How does an antibody grip a surface crowded with glutamates and glutamines, side chains that are perfectly content in water? That is the problem posed by our site on an RmlD-like substrate binding domain-containing protein from Cyanobacteriota, where a few nonpolar residues lie among the polar ones across helices, loops and a strand. Every structure and binding outcome here is computed, and none is measured in an experiment.

Here is the target: MLYPQVTICRMPLMFGTAPAQSSRFIQPFIRVLRSHQPLALFTDEWRTPVSATTAAQGLLLALNHPGELFHLGGKERISRYQFGQLMAESLHLPTELIQPARQQDVPMAAPRPQDVSLDSSKAFSLGYNPPSLQTQLQALQGQV

And here is the starting antibody Fv: VH: QVQLQESGPGLVKPSETLSLTCTVSGFSITDYNWHWVRQAPGKGLEWLGVIFVGGGTFYNTPFTSRLTISVDTSKNQFSLKLSSVTAADTAVYYCARRGNRAFDHWGQGTLVTVSS VL: EIVLTQSPDFQSVTPKEKVTITCRASQSVFSILHWYQQKPDQSPKLLIKHASTLVSGIPSRFSGSGSGTDFTLTINSLEAEDAATYYCQQGFSLPVTFGQGTKLEIK

Predicted starting complex, target first:
Amino acid sequence: MLYPQVTICRMPLMFGTAPAQSSRFIQPFIRVLRSHQPLALFTDEWRTPVSATTAAQGLLLALNHPGELFHLGGKERISRYQFGQLMAESLHLPTELIQPARQQDVPMAAPRPQDVSLDSSKAFSLGYNPPSLQTQLQALQGQV
Amino acid sequence: QVQLQESGPGLVKPSETLSLTCTVSGFSITDYNWHWVRQAPGKGLEWLGVIFVGGGTFYNTPFTSRLTISVDTSKNQFSLKLSSVTAADTAVYYCARRGNRAFDHWGQGTLVTVSS
Amino acid sequence: EIVLTQSPDFQSVTPKEKVTITCRASQSVFSILHWYQQKPDQSPKLLIKHASTLVSGIPSRFSGSGSGTDFTLTINSLEAEDAATYYCQQGFSLPVTFGQGTKLEIK
């Protein structure tokens, strides 16, 4: 390692208000729901997502801790299906169009880890304080 | 004006199949998700399952091996079949629509008794 | 599965009193919780959607509050017609679940 004082941050699944491709995973969902089309989301994939804004706050905190590894996941462990329900509720999109799916029902899919949620307790103890997912999603109103 | 009406036999023998139909008026059945909920005498509400737009289903865990929900679009109806019934399946059965907001439309309910 | 626990199971109340019913979820359902009223021999009737939104046509003496895991239904001045069983229901996760119910009777 050329820079042994480098701080390493493990990033969770992120969503954002910017039109940047870094937040792409929710924009197709929103577009599908606005078109009144069914949206299938996995019930057996678990994550600790945060907004890009929340992740940036975690990165700023991590700058004060050289040579350390941080996980910057949110405080809420949620399935993709549950995230979709919350997203649609927070953005006033039709929740009834969201349907459950399981990874085992998807043909030819490579094995995917079911739980990639992060234990971010270290970052929390140092002041990283992600808001609720509902609050983070509501902040996207009018931006997506 | 959305109306839901359950119909079917009120008496079913143990080990047989309970079969109910919900007739929907005021909406096309293909435009919504349709649910079955039951209530044993003197007990609370128990969600059984849903049929989604497009025909996919999701059943509550205790019923996954016994429950079938289906749609007949030509009659604007959806139905429930519950196989291998016992006295524990005696209940009032409701069909319900879930819109973007909650269960906002319910049928009147039909009592099904499982008895010899 | 998300378990909803209501309190109390039963309450006998005098008209005009304020009544509070609680619903606690085994994990966060955010604000995706709904309240229903069921009178004897009738279908459930939606009262409150999304924790706090009063359904059109429901008397203003009913209100809801809460988020996350702790929710409250309030009847500010009980009327005799409010004698019923009340259920909370979460719409956040499958399977859909209901609370066990709270029965209100008039003294």
């Amino acid at each position: 390692m050329l820079y042994p004082q480098v701080t390493i941050c493990r990033m969770p699944l992120m969503f954002g208000t910017a039109p940047a491709q870094s937040s792409r995973f929710i924009q197709p969902f929103i577009r599908v729901l606005r078109s009144h089309q069914p949206l299938a989301l996995f019930t057996d994939e678990w994550r600790t997502p945060v907004s890009a804004t929340t992740a940036a706050q975690g990165l700023l905190l991590a700058l004060n801790h050289p040579g350390e590894l941080f996980h910057l996941g949110g405080k809420e462990r949620i399935s993709r299906y549950q995230f979709g329900q919350l997203m649609a509720e927070s953005l006033h999109l039709p929740t009834e169009l969201i349907q459950p799916a399981r990874q085992q029902d998807v043909p030819m899919a490579a094995p995917r880890p079911q739980d990639v949620s992060l234990d971010s307790s270290k970052a929390f103890s140092l002041g990283y304080n992600p808001p609720s997912l509902q609050t983070q999603l509501q902040a996207l109103q009018g931006q997506v | 004006q959305v109306q839901l009406q359950e119909s079917g036999p009120g008496l079913v023998k143990p080990s047989e199949t309970l079969s109910l139909t919900c007739t929907v008026s005021g909406f096309s059945i293909t435009d919504y998700n349709w649910h079955w909920v039951r209530q044993a005498p003197g007990k609370g509400l128990e969600w059984l399952g849903v049929i989604f737009v497009g025909g996919g289903t999701f059943y509550n865990t205790p019923f996954t091996s016994r429950l079938t929900i289906s749609v007949d679009t030509s009659k604007n109806q959806f139905s429930l079949k519950l196989s291998s019934v016992t006295a524990a399946d005696t209940a009032v059965y409701y069909c319900a629509r879930r819109g973007n907001r909650a269960f906002d439309h319910w049928g009147q309910g039909t009592l099904v008794t499982v008895s010899s | 599965e998300i378990v909803l626990t209501q309190s109390p199971d039963f309450q006998s109340v005098t008209p005009k009193e304020k009544v509070t019913i609680t619903c606690r979820a085994s994990q966060s359902v955010f604000s995706i919780l709904h309240w229903y009223q069921q009178k004897p021999d009738q279908s459930p009737k939606l009262l409150i959607k999304h924790a706090s939104t009063l359904v059109s046509g429901i008397p203003s003496r009913f209100s809801g509050s809460g988020s996350g895991t702790d929710f409250t239904l309030t009847i500010n001045s009980l009327e005799a017609e409010d004698a019923a069983t009340y259920y909370c229901q979460q719409g956040f996760s499958l399977p859909v679940t209901f609370g066990q119910g709270t029965k209100l009777e008039i003294k």

Numbering runs sequentially along each chain, and I mark antibody residues as heavy or light. Each mutant is made from, and compared with, the best design so far, which I call the baseline.

We begin in CDR-L1 with light Phe30 to His. The phenyl ring rests against target Glu76, Ile78 and Leu86. For this mutant, the interface is predicted to bind far worse. No reliable pose emerges, so I can only infer that a smaller, more polar ring is a poor partner for isoleucine and leucine.

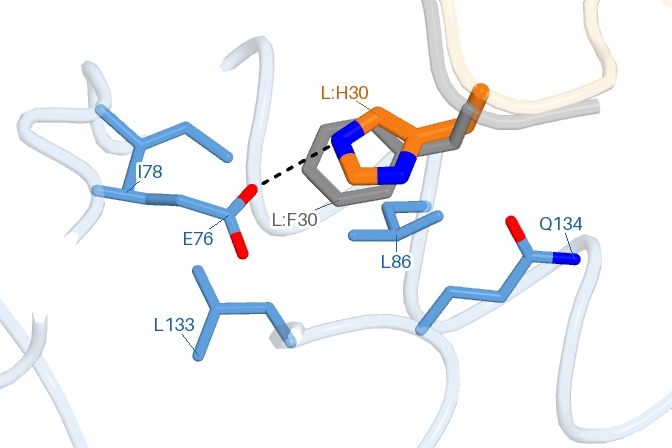
Light Phe30 to His, with the old side chain gray, the new one orange, and target Glu76, Ile78, Leu86, Leu133 and Gln134 blue. In every panel, a dashed line is a polar contact in that particular model; the text goes by what most predictions agree on, which may be fewer bonds.

Now take heavy Val53 to Tyr, in CDR-H2. The valine's backbone hydrogen-bonds to Gln99 on the target's strand. The computed call is binding greatly weakened relative to the baseline. The antibody has no dependable placement. Tyrosine offers the same backbone, so the trouble probably lies in accommodating its bulk.

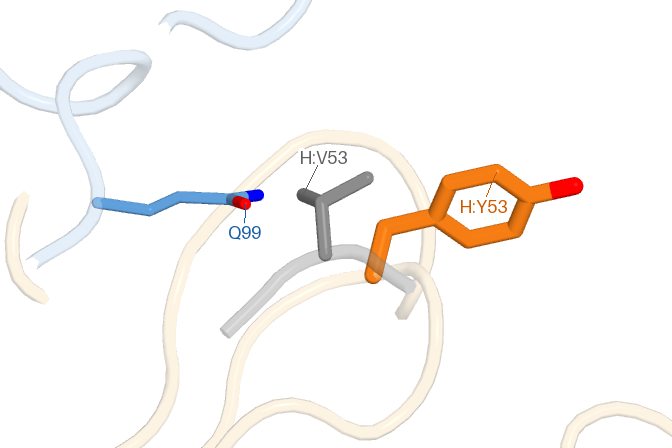
Heavy Val53 to Tyr beside target Gln99.

In CDR-L3 we pair light Phe92 to Leu with light Leu94 to Ile. The phenylalanine touches target Ile78 and Gln82, and the leucine touches target Tyr81 and Pro100. Modelled affinity appears much lower than the baseline's. With the pose uncertain, this mutant alone cannot tell us whether one replacement or the combination is responsible.

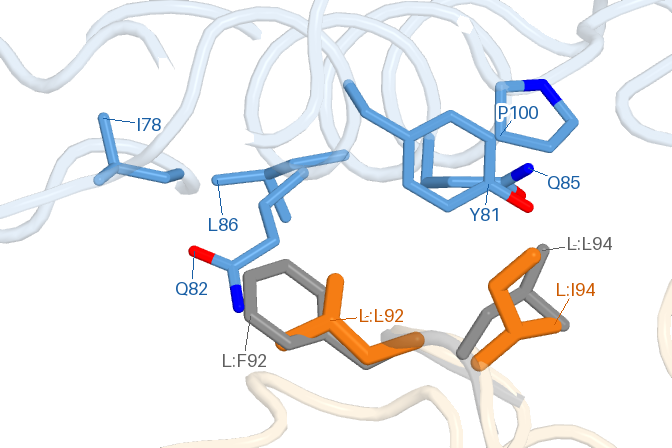
Light Phe92 to Leu and light Leu94 to Ile, overlaid on the earlier pose near target Ile78, Tyr81, Gln82 and Pro100.

What about light Leu94 to Ile alone, at that contact with target Tyr81 and Pro100? Carrying it, the antibody is predicted to bind better, and this becomes the baseline. Isoleucine keeps both partners, while light Ser31 loses its hydrogen bond to target Gln134. Branching nearer the backbone may fit the two rings more comfortably, though the contacts themselves do not explain the gain.

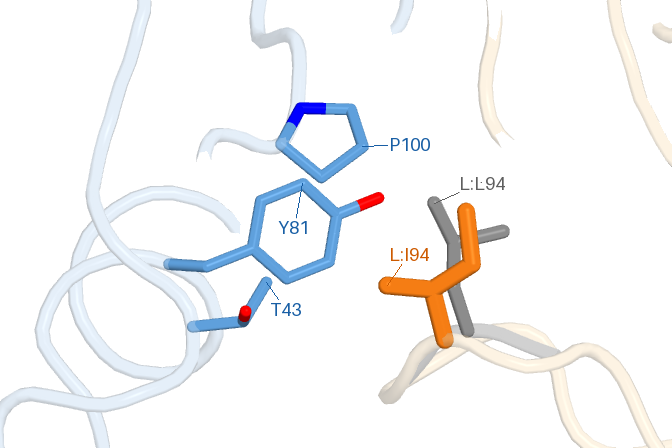
Light Leu94 to Ile among target Thr43, Tyr81 and Pro100.

Next come heavy Arg98 to Ser and light Phe30 to Ser. In this baseline the arginine, in CDR-H3, forms a salt bridge with target Glu96, and the phenylalanine meets target Glu76, Leu86 and Gln134. The interface is expected to bind far worse. There is no trustworthy pose to inspect. Serine supplies neither a positive charge nor a broad nonpolar face, and either loss could matter.

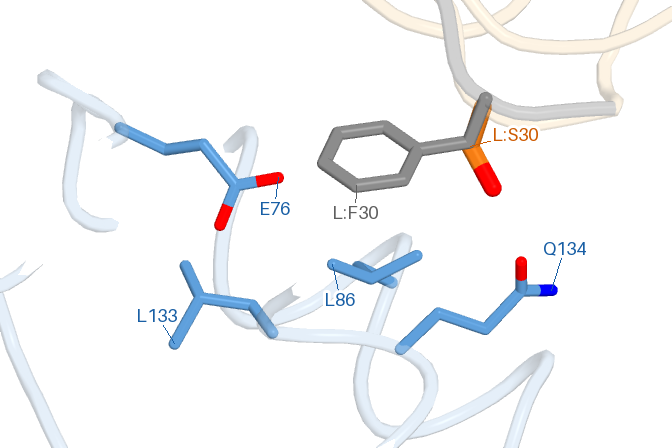
Light Phe30 to Ser, overlaid on the earlier pose near target Glu76, Leu86, Leu133 and Gln134.

Back in CDR-H2, consider heavy Phe52 to Ile. This ring lies against target Gln99 and Pro100. The prediction is sharply weakened binding. The mutant finds no convincing pose. Aromatic faces stack well on proline, and a branched side chain may be unable to reproduce that fit.

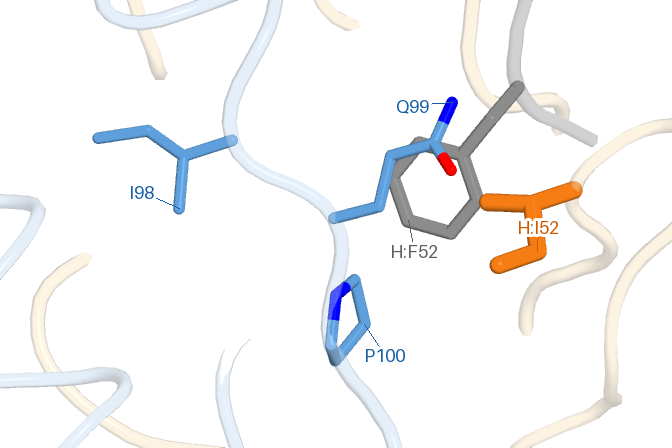
Heavy Phe52 to Ile beside target Ile98, Gln99 and Pro100.

Heavy Phe52 to Tyr instead adds a hydroxyl to the ring that meets target Gln99 and Pro100. Its computed affinity comes out far below the baseline's. Again the placement is unresolved. Aromatic character alone seems insufficient, perhaps because the hydroxyl lacks room or a hydrogen-bond partner.

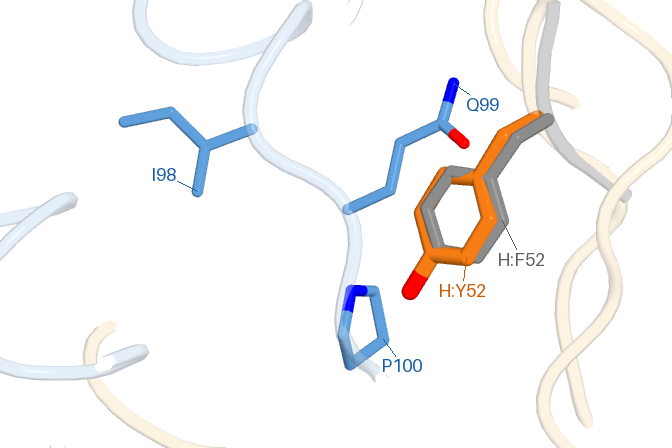
Heavy Phe52 to Tyr, overlaid on the earlier pose beside target Ile98, Gln99 and Pro100.

Now we combine heavy Asp31 to Lys with heavy Arg101 to Leu. The aspartate, in CDR-H1, has no lasting contact with the target. The arginine, in CDR-H3, touches target Thr95 and makes a backbone hydrogen bond to target Glu96. With both replacements, the antibody is predicted to bind far better, and we carry both forward.

The leucine stays on target Thr95 without that hydrogen bond, and the lysine finds no steady partner. Elsewhere, light Ser31 regains its bond to target Gln134, and light Ile32 reaches target Leu86. Leucine may be cheaper to bury than arginine, and lysine may complement this acidic site from a distance, but we cannot divide the credit.

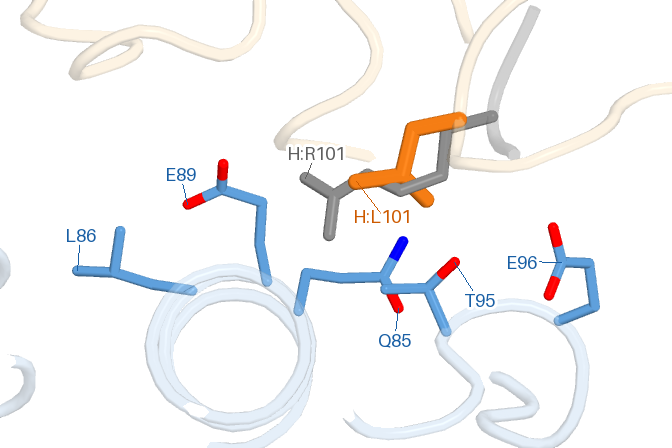
Heavy Arg101 to Leu among target Gln85, Leu86, Glu89, Thr95 and Glu96.

Suppose we make heavy Leu101 to Arg together with light Ser31 to Ala. The leucine sits on target Thr95, and the serine hydrogen-bonds to target Gln134. For this mutant, the modelled interface binds far worse. Yet the arginine looks well connected: it touches target Thr95, forms a salt bridge with target Glu89, and hydrogen-bonds to both the side chain and backbone of target Gln85. Meanwhile, the alanine has no stable contact, and light Ile32 leaves target Leu86. The new polar bonds may not repay those losses and the cost of stripping water from a charge.

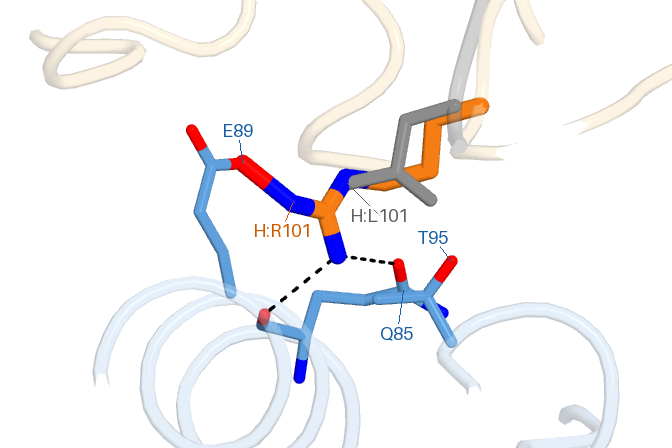
Heavy Leu101 to Arg beside target Gln85, Glu89 and Thr95.

Another pairing is heavy Leu101 to Tyr with light Ile94 to Leu, changing the residues on target Thr95 and on target Tyr81 and Pro100, respectively. The computed verdict is binding much weaker than the baseline's. The tyrosine touches target Glu89 and Thr95 and hydrogen-bonds to the backbone of target Leu93. Light Leu94 keeps both partners, and light Ser31 gains a bond to target Glu89. These added contacts do not explain the drop. Undoing the earlier isoleucine replacement plausibly contributes, while the tyrosine's share is unknown.

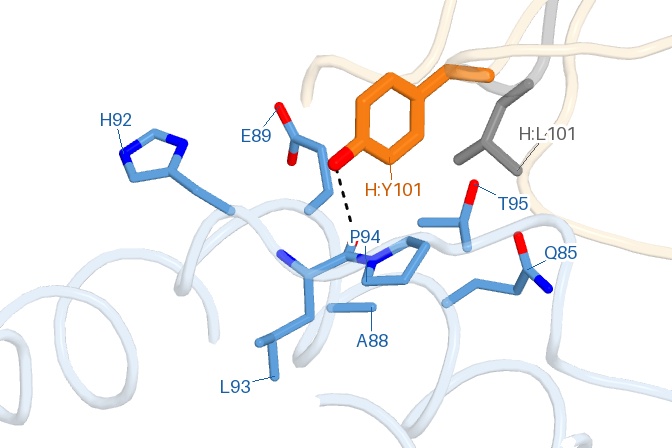
Heavy Leu101 to Tyr near target Gln85, Glu89, Leu93 and Thr95.

We turn to light Phe92 to Leu on the present baseline, where the ring contacts target Ile78 and Gln82. Predicted affinity is higher, and this mutant becomes the baseline. The leucine keeps only target Gln82, while light Phe30 picks up target Ile78, so a smaller side chain may let that ring settle in. Notice that light Leu92 and light Ile94 are the very pair that fared so poorly earlier. The difference is the two heavy-chain replacements, which suggests that the preference here depends on the rest of the antibody.

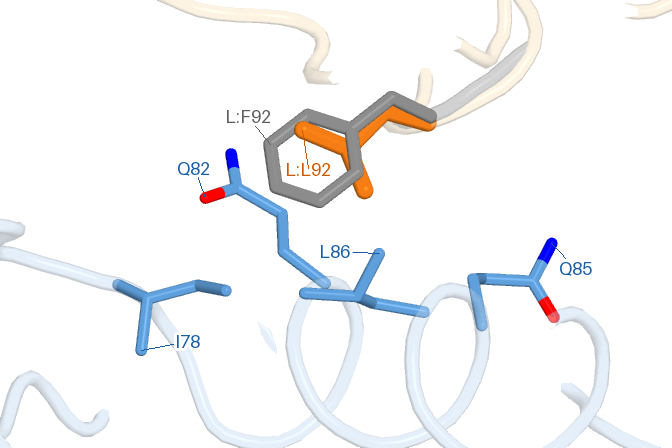
Light Phe92 to Leu among target Ile78, Gln82, Gln85 and Leu86.

Light Ile94 to Ala trims the side chain lying against target Tyr81 and Pro100. Carrying it, the antibody is expected to bind about as well as the baseline, and the isoleucine stays. Alanine still touches both residues. Heavy Phe58 adds contacts with target Thr43, Ala101 and Arg102, while heavy Val53 loses its backbone bond to target Gln99. Those changes may roughly cancel.

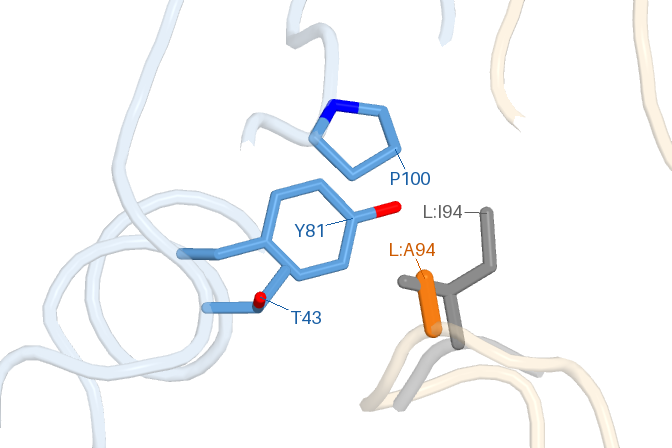
Light Ile94 to Ala among target Thr43, Tyr81 and Pro100.

Nearby, light Leu92 to His changes the residue resting on target Gln82. This interface is predicted to bind far worse. Histidine touches target Ile78 and Gln82, just as phenylalanine did, so reach is unlikely to be the problem. More probably, its polar nitrogens give up water without gaining a hydrogen bond to the target.

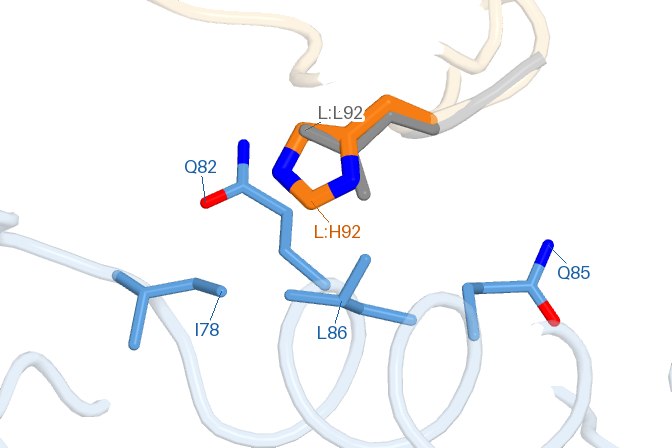
Light Leu92 to His among target Ile78, Gln82, Gln85 and Leu86.

Now consider heavy Leu101 to Asp with light Ser31 to Asp, at the contact with target Thr95 and the hydrogen bond to target Gln134. The computed call is severely weakened binding. No credible pose is found. Repulsion is a reasonable guess, since we are adding two negative charges opposite a surface bearing target Glu76, Glu89 and Glu96.

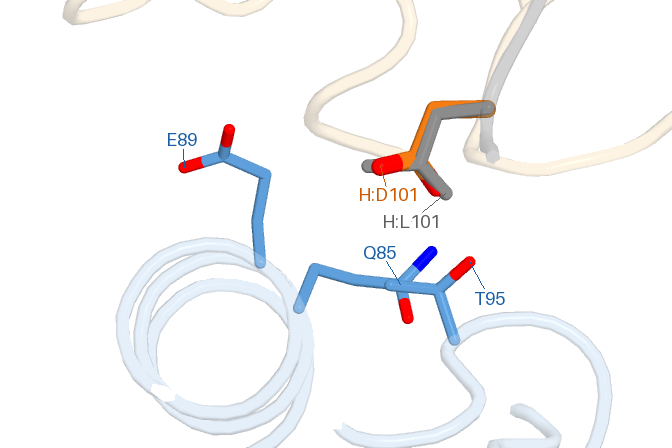
Heavy Leu101 to Asp, overlaid on the earlier pose beside target Gln85, Glu89 and Thr95.

Take heavy Phe52 to Gln with heavy Arg98 to Trp. The phenylalanine covers target Gln99 and Pro100, while the arginine now only grazes target Tyr81 and Gln85. Modelled affinity is lower than the baseline's. Glutamine keeps both strand contacts, and tryptophan just brushes target Gln85. Heavy Phe58 gains target Arg102, heavy Leu101 gains target Glu89, and the backbone of light Gly91 bonds to target Gln85. An amide may cover proline less well than a phenyl ring does, though the tryptophan could also be responsible.

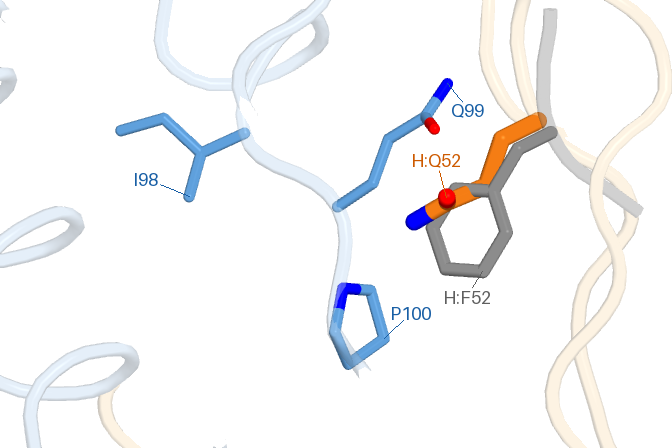
Heavy Phe52 to Gln beside target Ile98, Gln99 and Pro100.

The best design overall therefore carries heavy Asp31 to Lys, heavy Arg101 to Leu, light Phe92 to Leu and light Leu94 to Ile. It is predicted to bind far better than the start, with a confidently modelled interface.

Here is its sequence: VH: QVQLQESGPGLVKPSETLSLTCTVSGFSITKYNWHWVRQAPGKGLEWLGVIFVGGGTFYNTPFTSRLTISVDTSKNQFSLKLSSVTAADTAVYYCARRGNLAFDHWGQGTLVTVSS VL: EIVLTQSPDFQSVTPKEKVTITCRASQSVFSILHWYQQKPDQSPKLLIKHASTLVSGIPSRFSGSGSGTDFTLTINSLEAEDAATYYCQQGLSIPVTFGQGTKLEIK

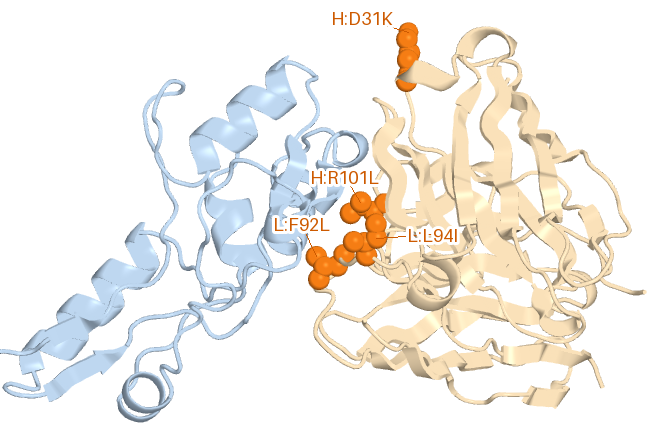
The whole final complex, with the target pale blue, the antibody pale orange, and side chains that differ from the start as orange spheres.

So what does this target want? The predictions favor well-fitted nonpolar side chains, with hydrogen bonds around them. They favor phenylalanine at light 30, against target Ile78, Leu86 and Leu133, and at heavy 52, against target Gln99 and Pro100. Heavy Phe58 and light 94 share that proline, and at light 94 isoleucine outperforms leucine, with alanine about as good as isoleucine. They favor leucine at heavy 101, on target Thr95, together with lysine at heavy 31, and in that setting leucine at light 92. The hydrogen bonds run from heavy Asn33 and the heavy Val53 backbone to target Glu96 and Gln99, and from light Ser31 and Ser93 to target Gln134 and Gln82.

The predictions disfavor histidine at light 30 or 92, isoleucine or tyrosine at heavy 52, tyrosine at heavy 53, and paired aspartates facing this acidic surface. They do not reliably reward extra polar contacts, and they can reverse their verdict on a replacement once other positions change.